# Swapping residues in a minibinder against the terminase small subunit

Target, the terminase small subunit (possibly a single domain of it): MALISQAEWARKHGFSRQYANQLIKEGTLKAVEGKVDEEQADMALAAIRDLSKTEKRSSQESTELSTLLLKTRIKNEMERGKLLEARAKVEIGELIAVDEVKQAAFNKARIVRDNLLNIPDRVANLLASVDDASKIHELLSQEIRNSLEGLSRDES

Starting minibinder: MEDEIFVPKPDPEEFWRLLPEYAEEVSTGGGPALPPVLRRVDEKMPRSPVLAEILKEVIFFLFAQ

Computed backbone of the complex, before any changes:
């Protein structure tokens, strides 16, 4: 809760200002306008000290910690590789974003809906001159089918 | 950006094929109820449930009043 300058925090703990700046650049401390949250900074420092003590206790414990760290890094690199693979597949056209499919689908649907709504204006005069119900049904059915087939054919 | 979901890119003719079939059913009179058309989407796209949902939303937009 208390914000103090990074220089004051460093002085309080006996560090150089350069060391405190290094921690900020590394992302260990978060600073805003040259100030840090004292509680967050103290907790970060305690975590650093705990890790140092763990490394110095025994070679067996150090080896186990190193193995856990390596396993974590491998897992993170595998997940990063999956993301890069997905992006490469998008670039070559094997994958597409769901939002992009949805946007394109509804853009086409609006065009088709407008075409369907124009059918009365396109056929009204023709239908007025036809007195055969089967012929009228055929004409309307063809107009509806033509409007809908535009969805499957024209991407560009 | 990191929330994006990716799917195999669909063939437009395969993705939209059901709509001309619906138009033919409407043309023969009586018109089908919307649920049978939506059921056919599930039957035709069992491996792409996300794409099937998108297509069903479009069908609902076009034909449900």
């Amino acid at each position: 809760m208390a914000l103090i300058s990074q220089a004051e925090w460093a002085r309080k703990h006996g560090f150089s200002r350069q060391y405190a700046n290094q921690l900020i650049k590394e992302g260990t401390l978060k600073a805003v306008e040259g100030k840090v949250d004292e509680e967050q900074a103290d907790m970060a420092l305690a975590a650093i000290r705990d890790l140092s003590k763990t490394e110095k206790r025994s070679s067996q414990e150090s080896t186990e910690l190193s193995t856990l760290l390596l396993k974590t890094r491998i897992k993170n690199e595998m997940e990063r590789g999956k993301l890069l693979e997905a992006r490469a597949k998008v670039e070559i056209g094997e994958l597409i974003a769901v939002d992009e499919v949805k946007q394109a689908a509804f853009n086409k649907a609006r065009i088709v809906r407008d075409n369907l709504l124009n059918i009365p204006d396109r056929v009204a005069n023709l239908l007025a001159s036809v007195d055969d119900a089967s012929k009228i049904h055929e004409l309307l059915s063809q107009e509806i089918r033509n409007s809908l087939e535009g969805l499957s054919r024209d991407e560009s | 950006m990191e929330d994006e979901i990716f799917v195999p890119k669909p063939d437009p003719e395969e993705f939209w094929r059901l709509l001309p079939e619906y138009a033919e059913e409407v043309s023969t009179g009586g018109g089908p109820a919307l649920p049978p058309v939506l059921r056919r989407v599930d039957e035709k796209m069992p491996r792409s449930p996300v794409l099937a949902e998108i297509l069903k939303e479009v069908i609902f937009f076009l034909f449900a009043q």

Every structure and binding effect here is a computer prediction, not a measurement.

## Step 1: p.Pro12Met and p.Glu57Val

What happens with one swap in each binder helix? Predicted affinity decreases, so the starting design remains the parent sequence. Pro12 rests against target Ser152, while Glu57 forms a salt bridge with target Lys102 and leans on Phe106. Valine cannot pair with lysine, which may matter, but the variant has no reliable docked model to inspect.

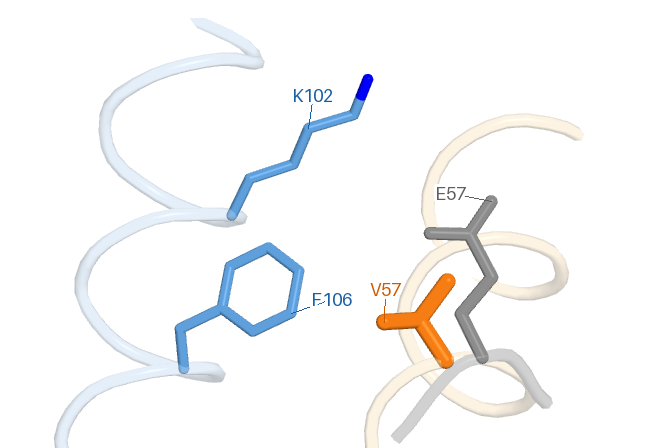
Binder p.Glu57Val beside target Lys102 and Phe106, with the old side chain gray, the new one orange and target residues blue. Dashes in these pictures mark polar contacts in a single prediction; the text counts only contacts that most of the models share.

## Step 2: p.Val7Phe, p.Pro12His and p.Glu57Thr

What if the binder's strand changes along with both helices? The trio is predicted to weaken binding. Val7 hydrogen-bonds backbone to backbone with target Ile96 and touches Val98. Rings at positions 7 and 12 might crowd the interface, and threonine lacks Glu57's charge, though the new placement is uncertain.

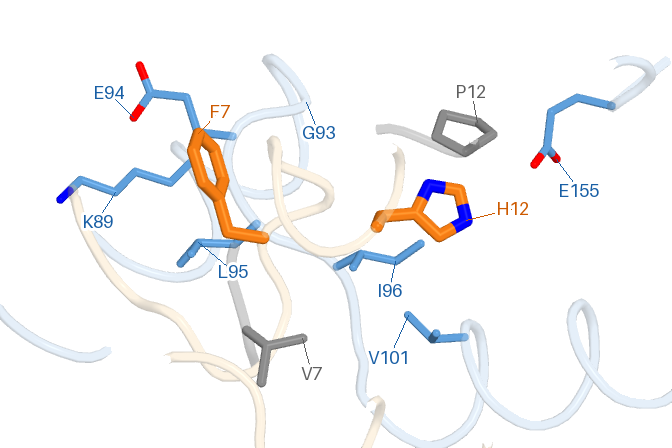
Binder p.Val7Phe and p.Pro12His on the parent's pose, near target Leu95, Ile96 and Val101.

## Step 3: p.Glu13Trp and p.Glu57Lys

Can two helical glutamates give way to tryptophan and lysine? Predicted affinity falls. Glu13 only grazes target Ser152, whereas lysine at 57 would face target Lys102 with a like charge. Repulsion is plausible, but no dependable complex emerges.

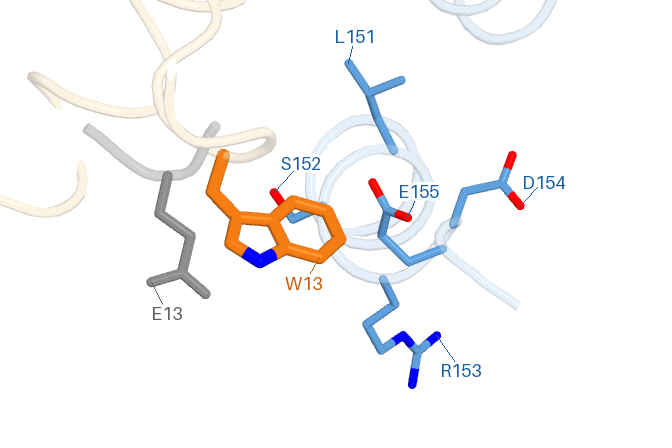
Binder p.Glu13Trp near target Ser152 and Arg153.

## Step 4: p.Ile5Val, p.Leu19Glu and p.Pro20Ala

How about one swap in the opening loop and two in the first helix? Together they are predicted to weaken binding, leaving the docking unresolved. Ile5 meets target Val98 through backbone and side chain, Leu19 lies against target Leu151, and Pro20 against target Glu149. A charge beside greasy Leu151 is a likely suspect.

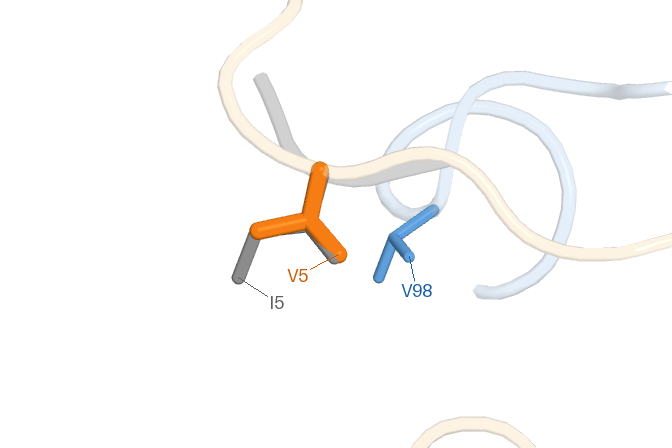
Binder p.Ile5Val beside target Val98.

## Step 5: p.Val7Ile and p.Ile54Arg

What do a larger strand residue and an arginine in the second helix bring? Predicted affinity drops. Isoleucine resembles Val7, but Ile54 nestles against target Val101 and Lys102, where arginine would put positive charge beside a hydrocarbon and another cation. Without a trustworthy model, that remains an inference.

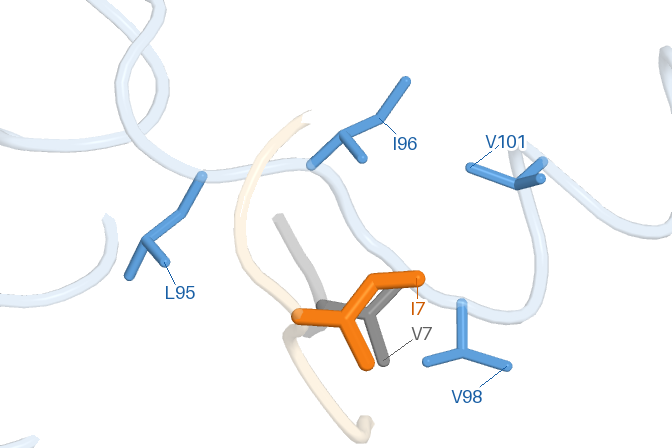
Binder p.Val7Ile near target Ile96 and Val98.

## Step 6: p.Pro8Ser and p.Leu62Thr

What follows from hydroxyl groups in the strand and second helix? Predicted affinity is about the same, and the parent stays. Ser8 skims target Glu94 to Ile96 as proline did, and Thr62 keeps leucine's contacts with target Ala109 and Arg113. Elsewhere, gains and losses may cancel: binder Trp16, for instance, trades target Leu151 for Ala104.

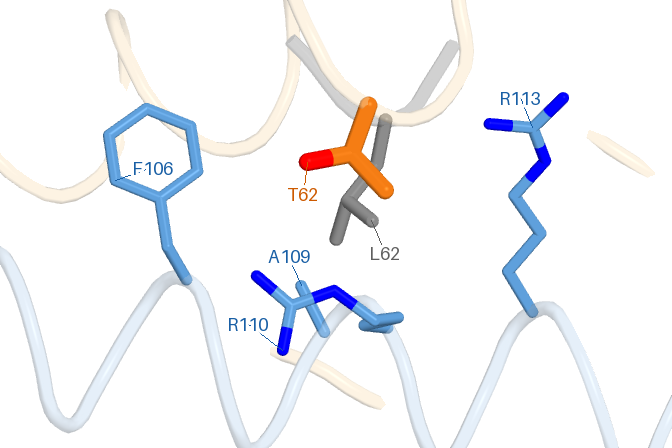
Binder p.Leu62Thr near target Ala109 and Arg113, with the parent laid onto the new pose.

## Step 7: p.Leu19Trp and p.Phe63Tyr

Is there room for a bigger side chain on each helix? This pair is predicted to weaken binding. Leu19 and Phe63 touch target Leu151 and Leu148, respectively. Extra bulk or a polar hydroxyl may suit those leucines poorly, though the variant cannot be placed with confidence.

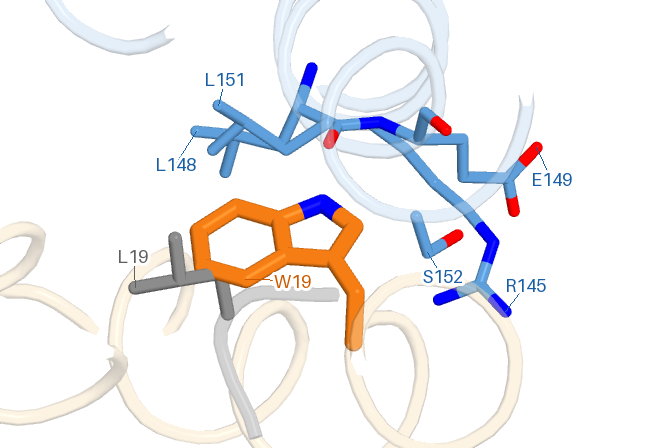
Binder p.Leu19Trp on the parent's pose, near target Leu148 and Leu151.

## Step 8: p.Leu19Met, p.Glu57Met and p.Phe61Leu

How do three aliphatic replacements in the helices fare? Predicted affinity decreases, with no convincing bound arrangement. Phe61 spans target Phe106, Ala109, Arg110 and Arg113, a patch that leucine probably covers less well. The methionines also remove Glu57's charge and Leu19's branched shape.

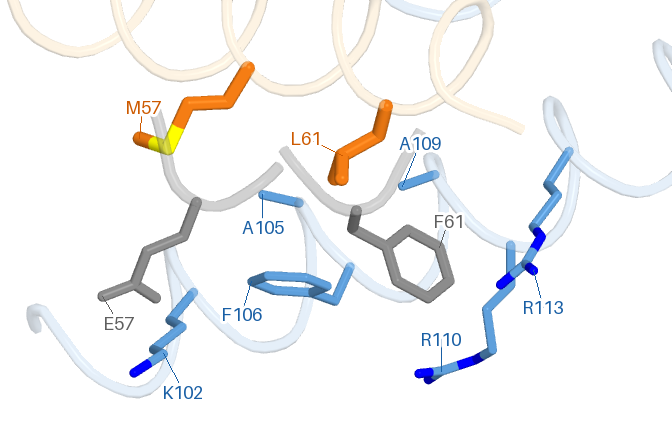
Binder p.Phe61Leu and p.Glu57Met on the parent's pose, near target Lys102, Phe106 and Arg110.

## Step 9: p.Ser27Ala and p.Thr28Arg

Does the far end of the first helix matter? Predicted affinity hardly moves, and the parent is retained. Ser27 hydrogen-bonds to target Ser141 and, through its backbone, His137, which Thr28 just brushes. Alanine removes a hydroxyl, but the variant's position is too uncertain to explain the tie.

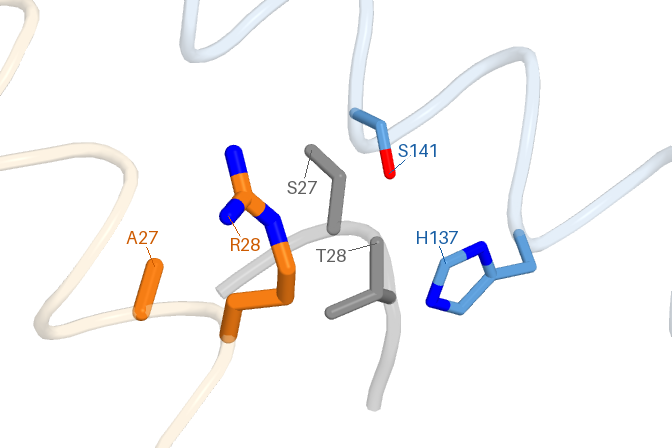
Binder p.Ser27Ala and p.Thr28Arg on the parent's pose, near target His137 and Ser141.

## Step 10: p.Glu57Pro and p.Phe61Pro

What do two prolines do in the second helix? They are predicted to weaken binding, and no clear docking remains. The side chains that bridge to target Lys102 and cover Phe106 are gone. Proline also lacks a backbone hydrogen-bond donor, so the helix may distort.

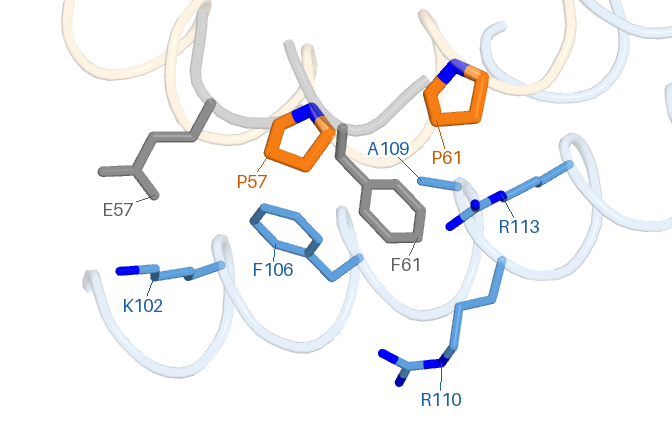
Binder p.Phe61Pro and p.Glu57Pro on the parent's pose, near target Lys102, Phe106 and Arg113.

## Step 11: p.Ala23Val and p.Glu57Pro

And a single proline, with valine in the other helix? Predicted affinity declines. Ala23 sits against target Leu148, where valine may be cramped, and Pro57 again removes the partner of target Lys102. The model is too unsure to separate these effects.

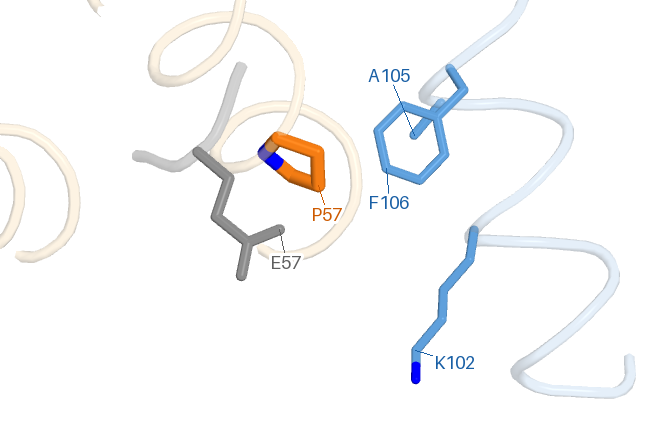
Binder p.Glu57Pro near target Lys102 and Phe106.

## Step 12: p.Val7Glu, p.Pro20Ala and p.Val58Tyr

What comes of an acidic strand residue plus a swap in each helix? The combination is predicted to weaken binding. Glutamate would bring charge beside target Val98, alanine removes the ring touching target Glu149, and tyrosine may overfill Val58's spot against target Phe106. No reliable structure settles which matters.

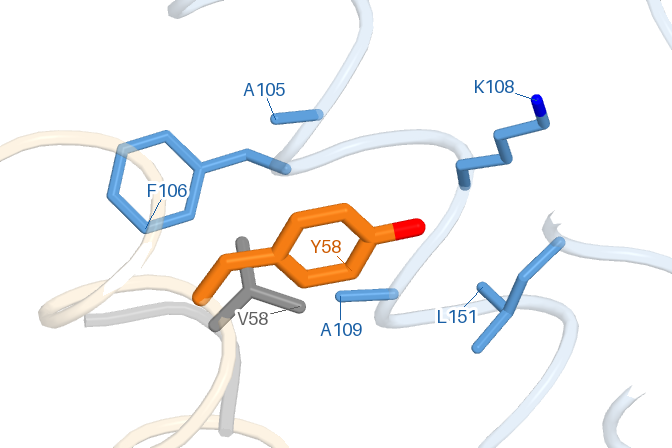
Binder p.Val58Tyr near target Ala105, Phe106 and Ala109.

## Step 13: p.Glu57Arg and p.Val58Thr

What if these second-helix neighbors both change? Predicted affinity is lower, and the binding mode is undetermined. Arginine may repel target Lys102, while threonine keeps valine's shape but offers a hydroxyl to the nonpolar target Phe106.

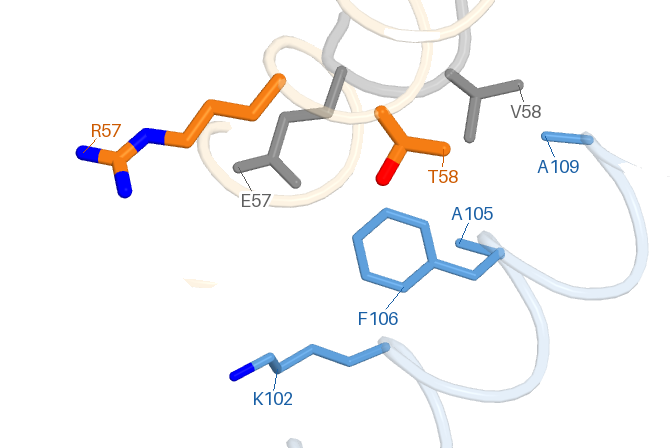
Binder p.Val58Thr and p.Glu57Arg near target Lys102 and Phe106.

## Step 14: p.Phe6Trp and p.Leu19Trp

How does the target take tryptophans in the strand and first helix? Binding is predicted to weaken. Phe6 fits against target Val90, Leu95 and Ala97, and Leu19 against Leu151. Double rings might be too large for either site, although no firm model shows a clash.

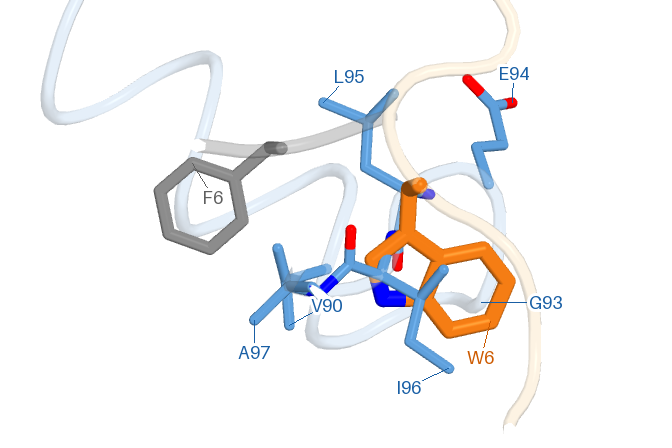
Binder p.Phe6Trp on the parent's pose, near target Val90, Leu95 and Ala97.

## Step 15: p.Phe6Tyr and p.Leu62Ile

What about close chemical relatives in the strand and second helix? They are predicted to strengthen binding, and this variant becomes the parent sequence. Tyr6 keeps the ring's contacts with target Val90, Leu95 and Ala97, while Ile62 holds target Ala109 but releases Arg113. Binder Glu13 and Trp16 gain contact with target Ser152 and Lys108, respectively. That subtle resettling may help, but neither swap can claim it alone.

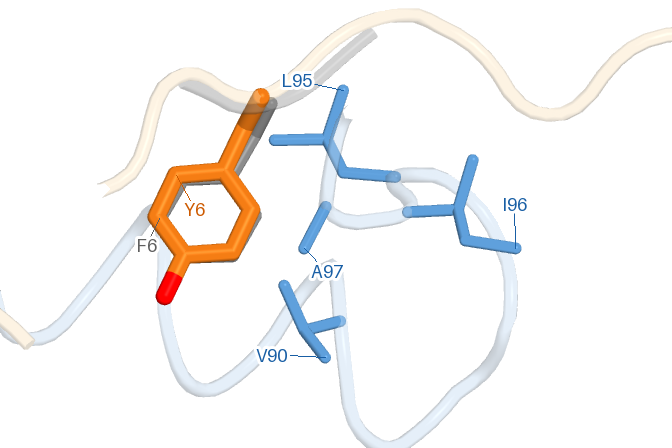
Binder p.Phe6Tyr beside target Val90, Leu95 and Ala97.

## Step 16: p.Glu2Ile, p.Pro12Ala and p.Leu34Met

What happens with two loop swaps and an alanine in the first helix? Predicted affinity increases greatly, and all three pass into the new parent sequence. Glu2 had no lasting contact, but Ile2 settles on target Leu83 and Ala86. Pro12 touched target Ser152 and Asp154, whereas Ala12 lightly meets Ile96 and Val101. Position 34 makes no stable contact either way.

Binder Tyr6, Pro8 and Phe15 also gain target Ala86, Leu95 and Val101, respectively, as a few other contacts fade. The wider hydrophobic footprint is a plausible cause, though no swap is isolated.

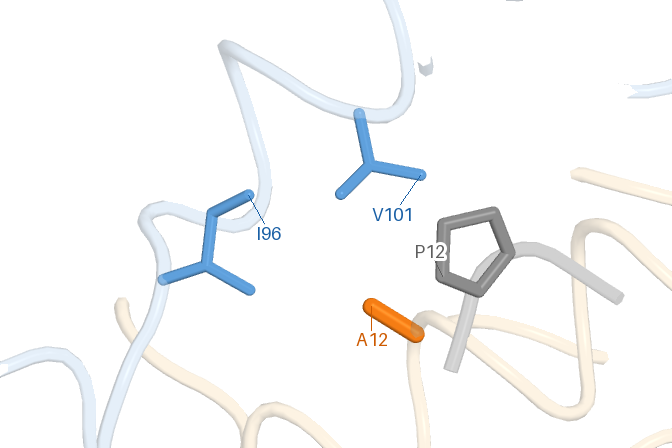
Binder p.Pro12Ala near target Ile96 and Val101, with the previous parent laid onto the new pose.

## Step 17: p.Glu13Pro, p.Glu57Asp and p.Val58Trp

How does this parent respond to three helical swaps? Predicted affinity falls sharply, with no credible docking. Proline removes the salt bridge Glu13 now makes with target Arg153. Aspartate may be too short to reach target Lys102, and tryptophan too big for Val58's place against target Ala105 and Phe106.

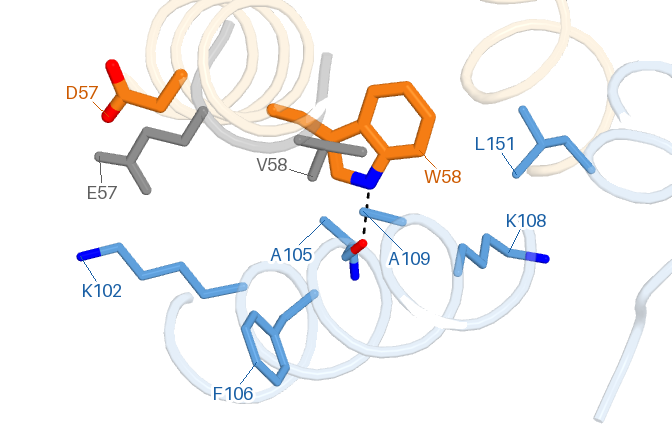
Binder p.Val58Trp and p.Glu57Asp near target Lys102, Ala105 and Phe106.

## Step 18: p.Thr28Ser and p.Val50Ala

Does trimming a residue in each helix make a difference? Predicted affinity is essentially unchanged, so the parent stands. Neither residue at 28 holds the target, and Ala50 still reaches target Val98. Binder Glu24 loses its salt bridge to target Arg145 at little apparent cost.

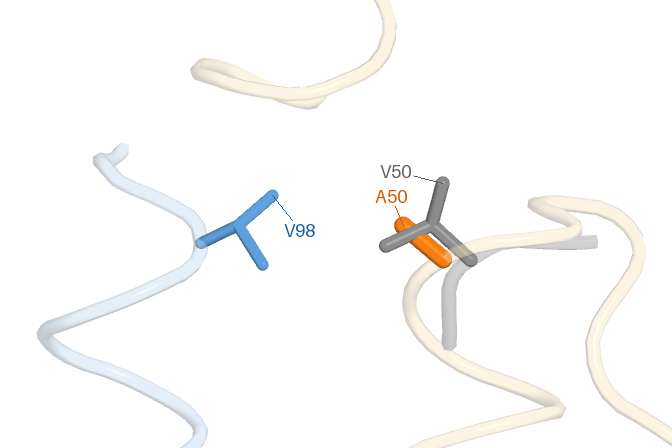
Binder p.Val50Ala beside target Val98.

## Step 19: p.Val7Ala and p.Pro36Asp

What about a smaller strand residue and an acidic loop residue? Predicted affinity stays level, and neither swap is kept. Ala7 loses contact with target Val98 but preserves the backbone bond to Ile96, while position 36 remains unengaged. Binder Trp16 leaves target Arg153, and even the salt bridge from binder Glu57 to target Lys102 disappears, suggesting it is not indispensable.

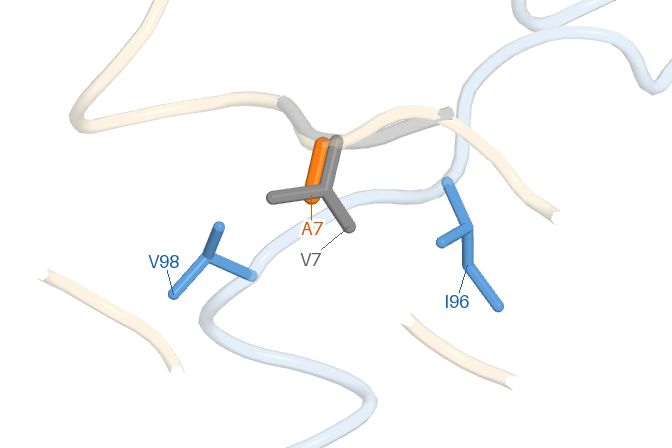
Binder p.Val7Ala near target Ile96 and Val98.

## What this target wants

The best design comes from step 16 and carries p.Glu2Ile, p.Phe6Tyr, p.Pro12Ala, p.Leu34Met and p.Leu62Ile. It is predicted to bind far more strongly than the start, with a confidently modelled interface.

Final minibinder: MIDEIYVPKPDAEEFWRLLPEYAEEVSTGGGPAMPPVLRRVDEKMPRSPVLAEILKEVIFFIFAQ

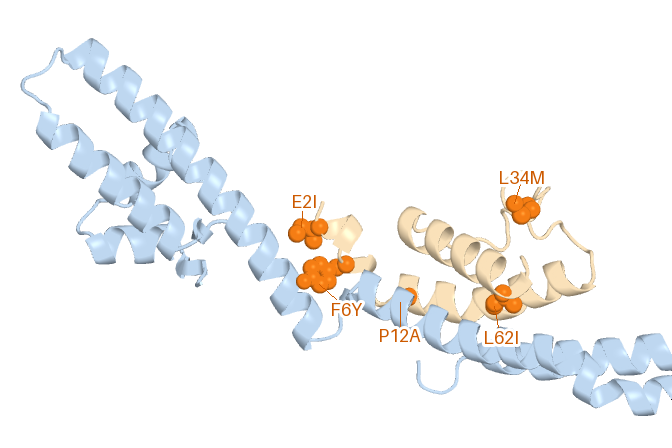
The final complex, with the target pale blue, the binder pale orange and the changed side chains as orange spheres.

The predictions favor backbone pairing of binder positions 5, 7 and 9 with target Val98, Ile96 and Glu94. Alongside it, they favor hydrophobic Ile2 against target Leu83 and Ala86, a single aromatic ring at 6, and compact side chains at 7 and 12.

On the binder's helices, Phe15, Trp16 and Phe61 cover the target helix from Val101 to Arg113, supported by aliphatic Ile54, Val58 and Ile62. Leu19 and Phe63 meet target Leu151 and Leu148. Binder glutamates 13, 24 and 57 complement target Arg153, Arg145 and Lys102, though the latter two bridges can lapse without a clear predicted penalty. Every variant replacing Glu57 or Leu19 has lower predicted affinity, so both are worth keeping.

The predictions disfavor new prolines within the helices, positive charge facing target Lys102, charges at nonpolar contacts, and bulky rings at 7, 12, 19 or 58. Since every swap comes with at least one other, these preferences remain inferences from combinations.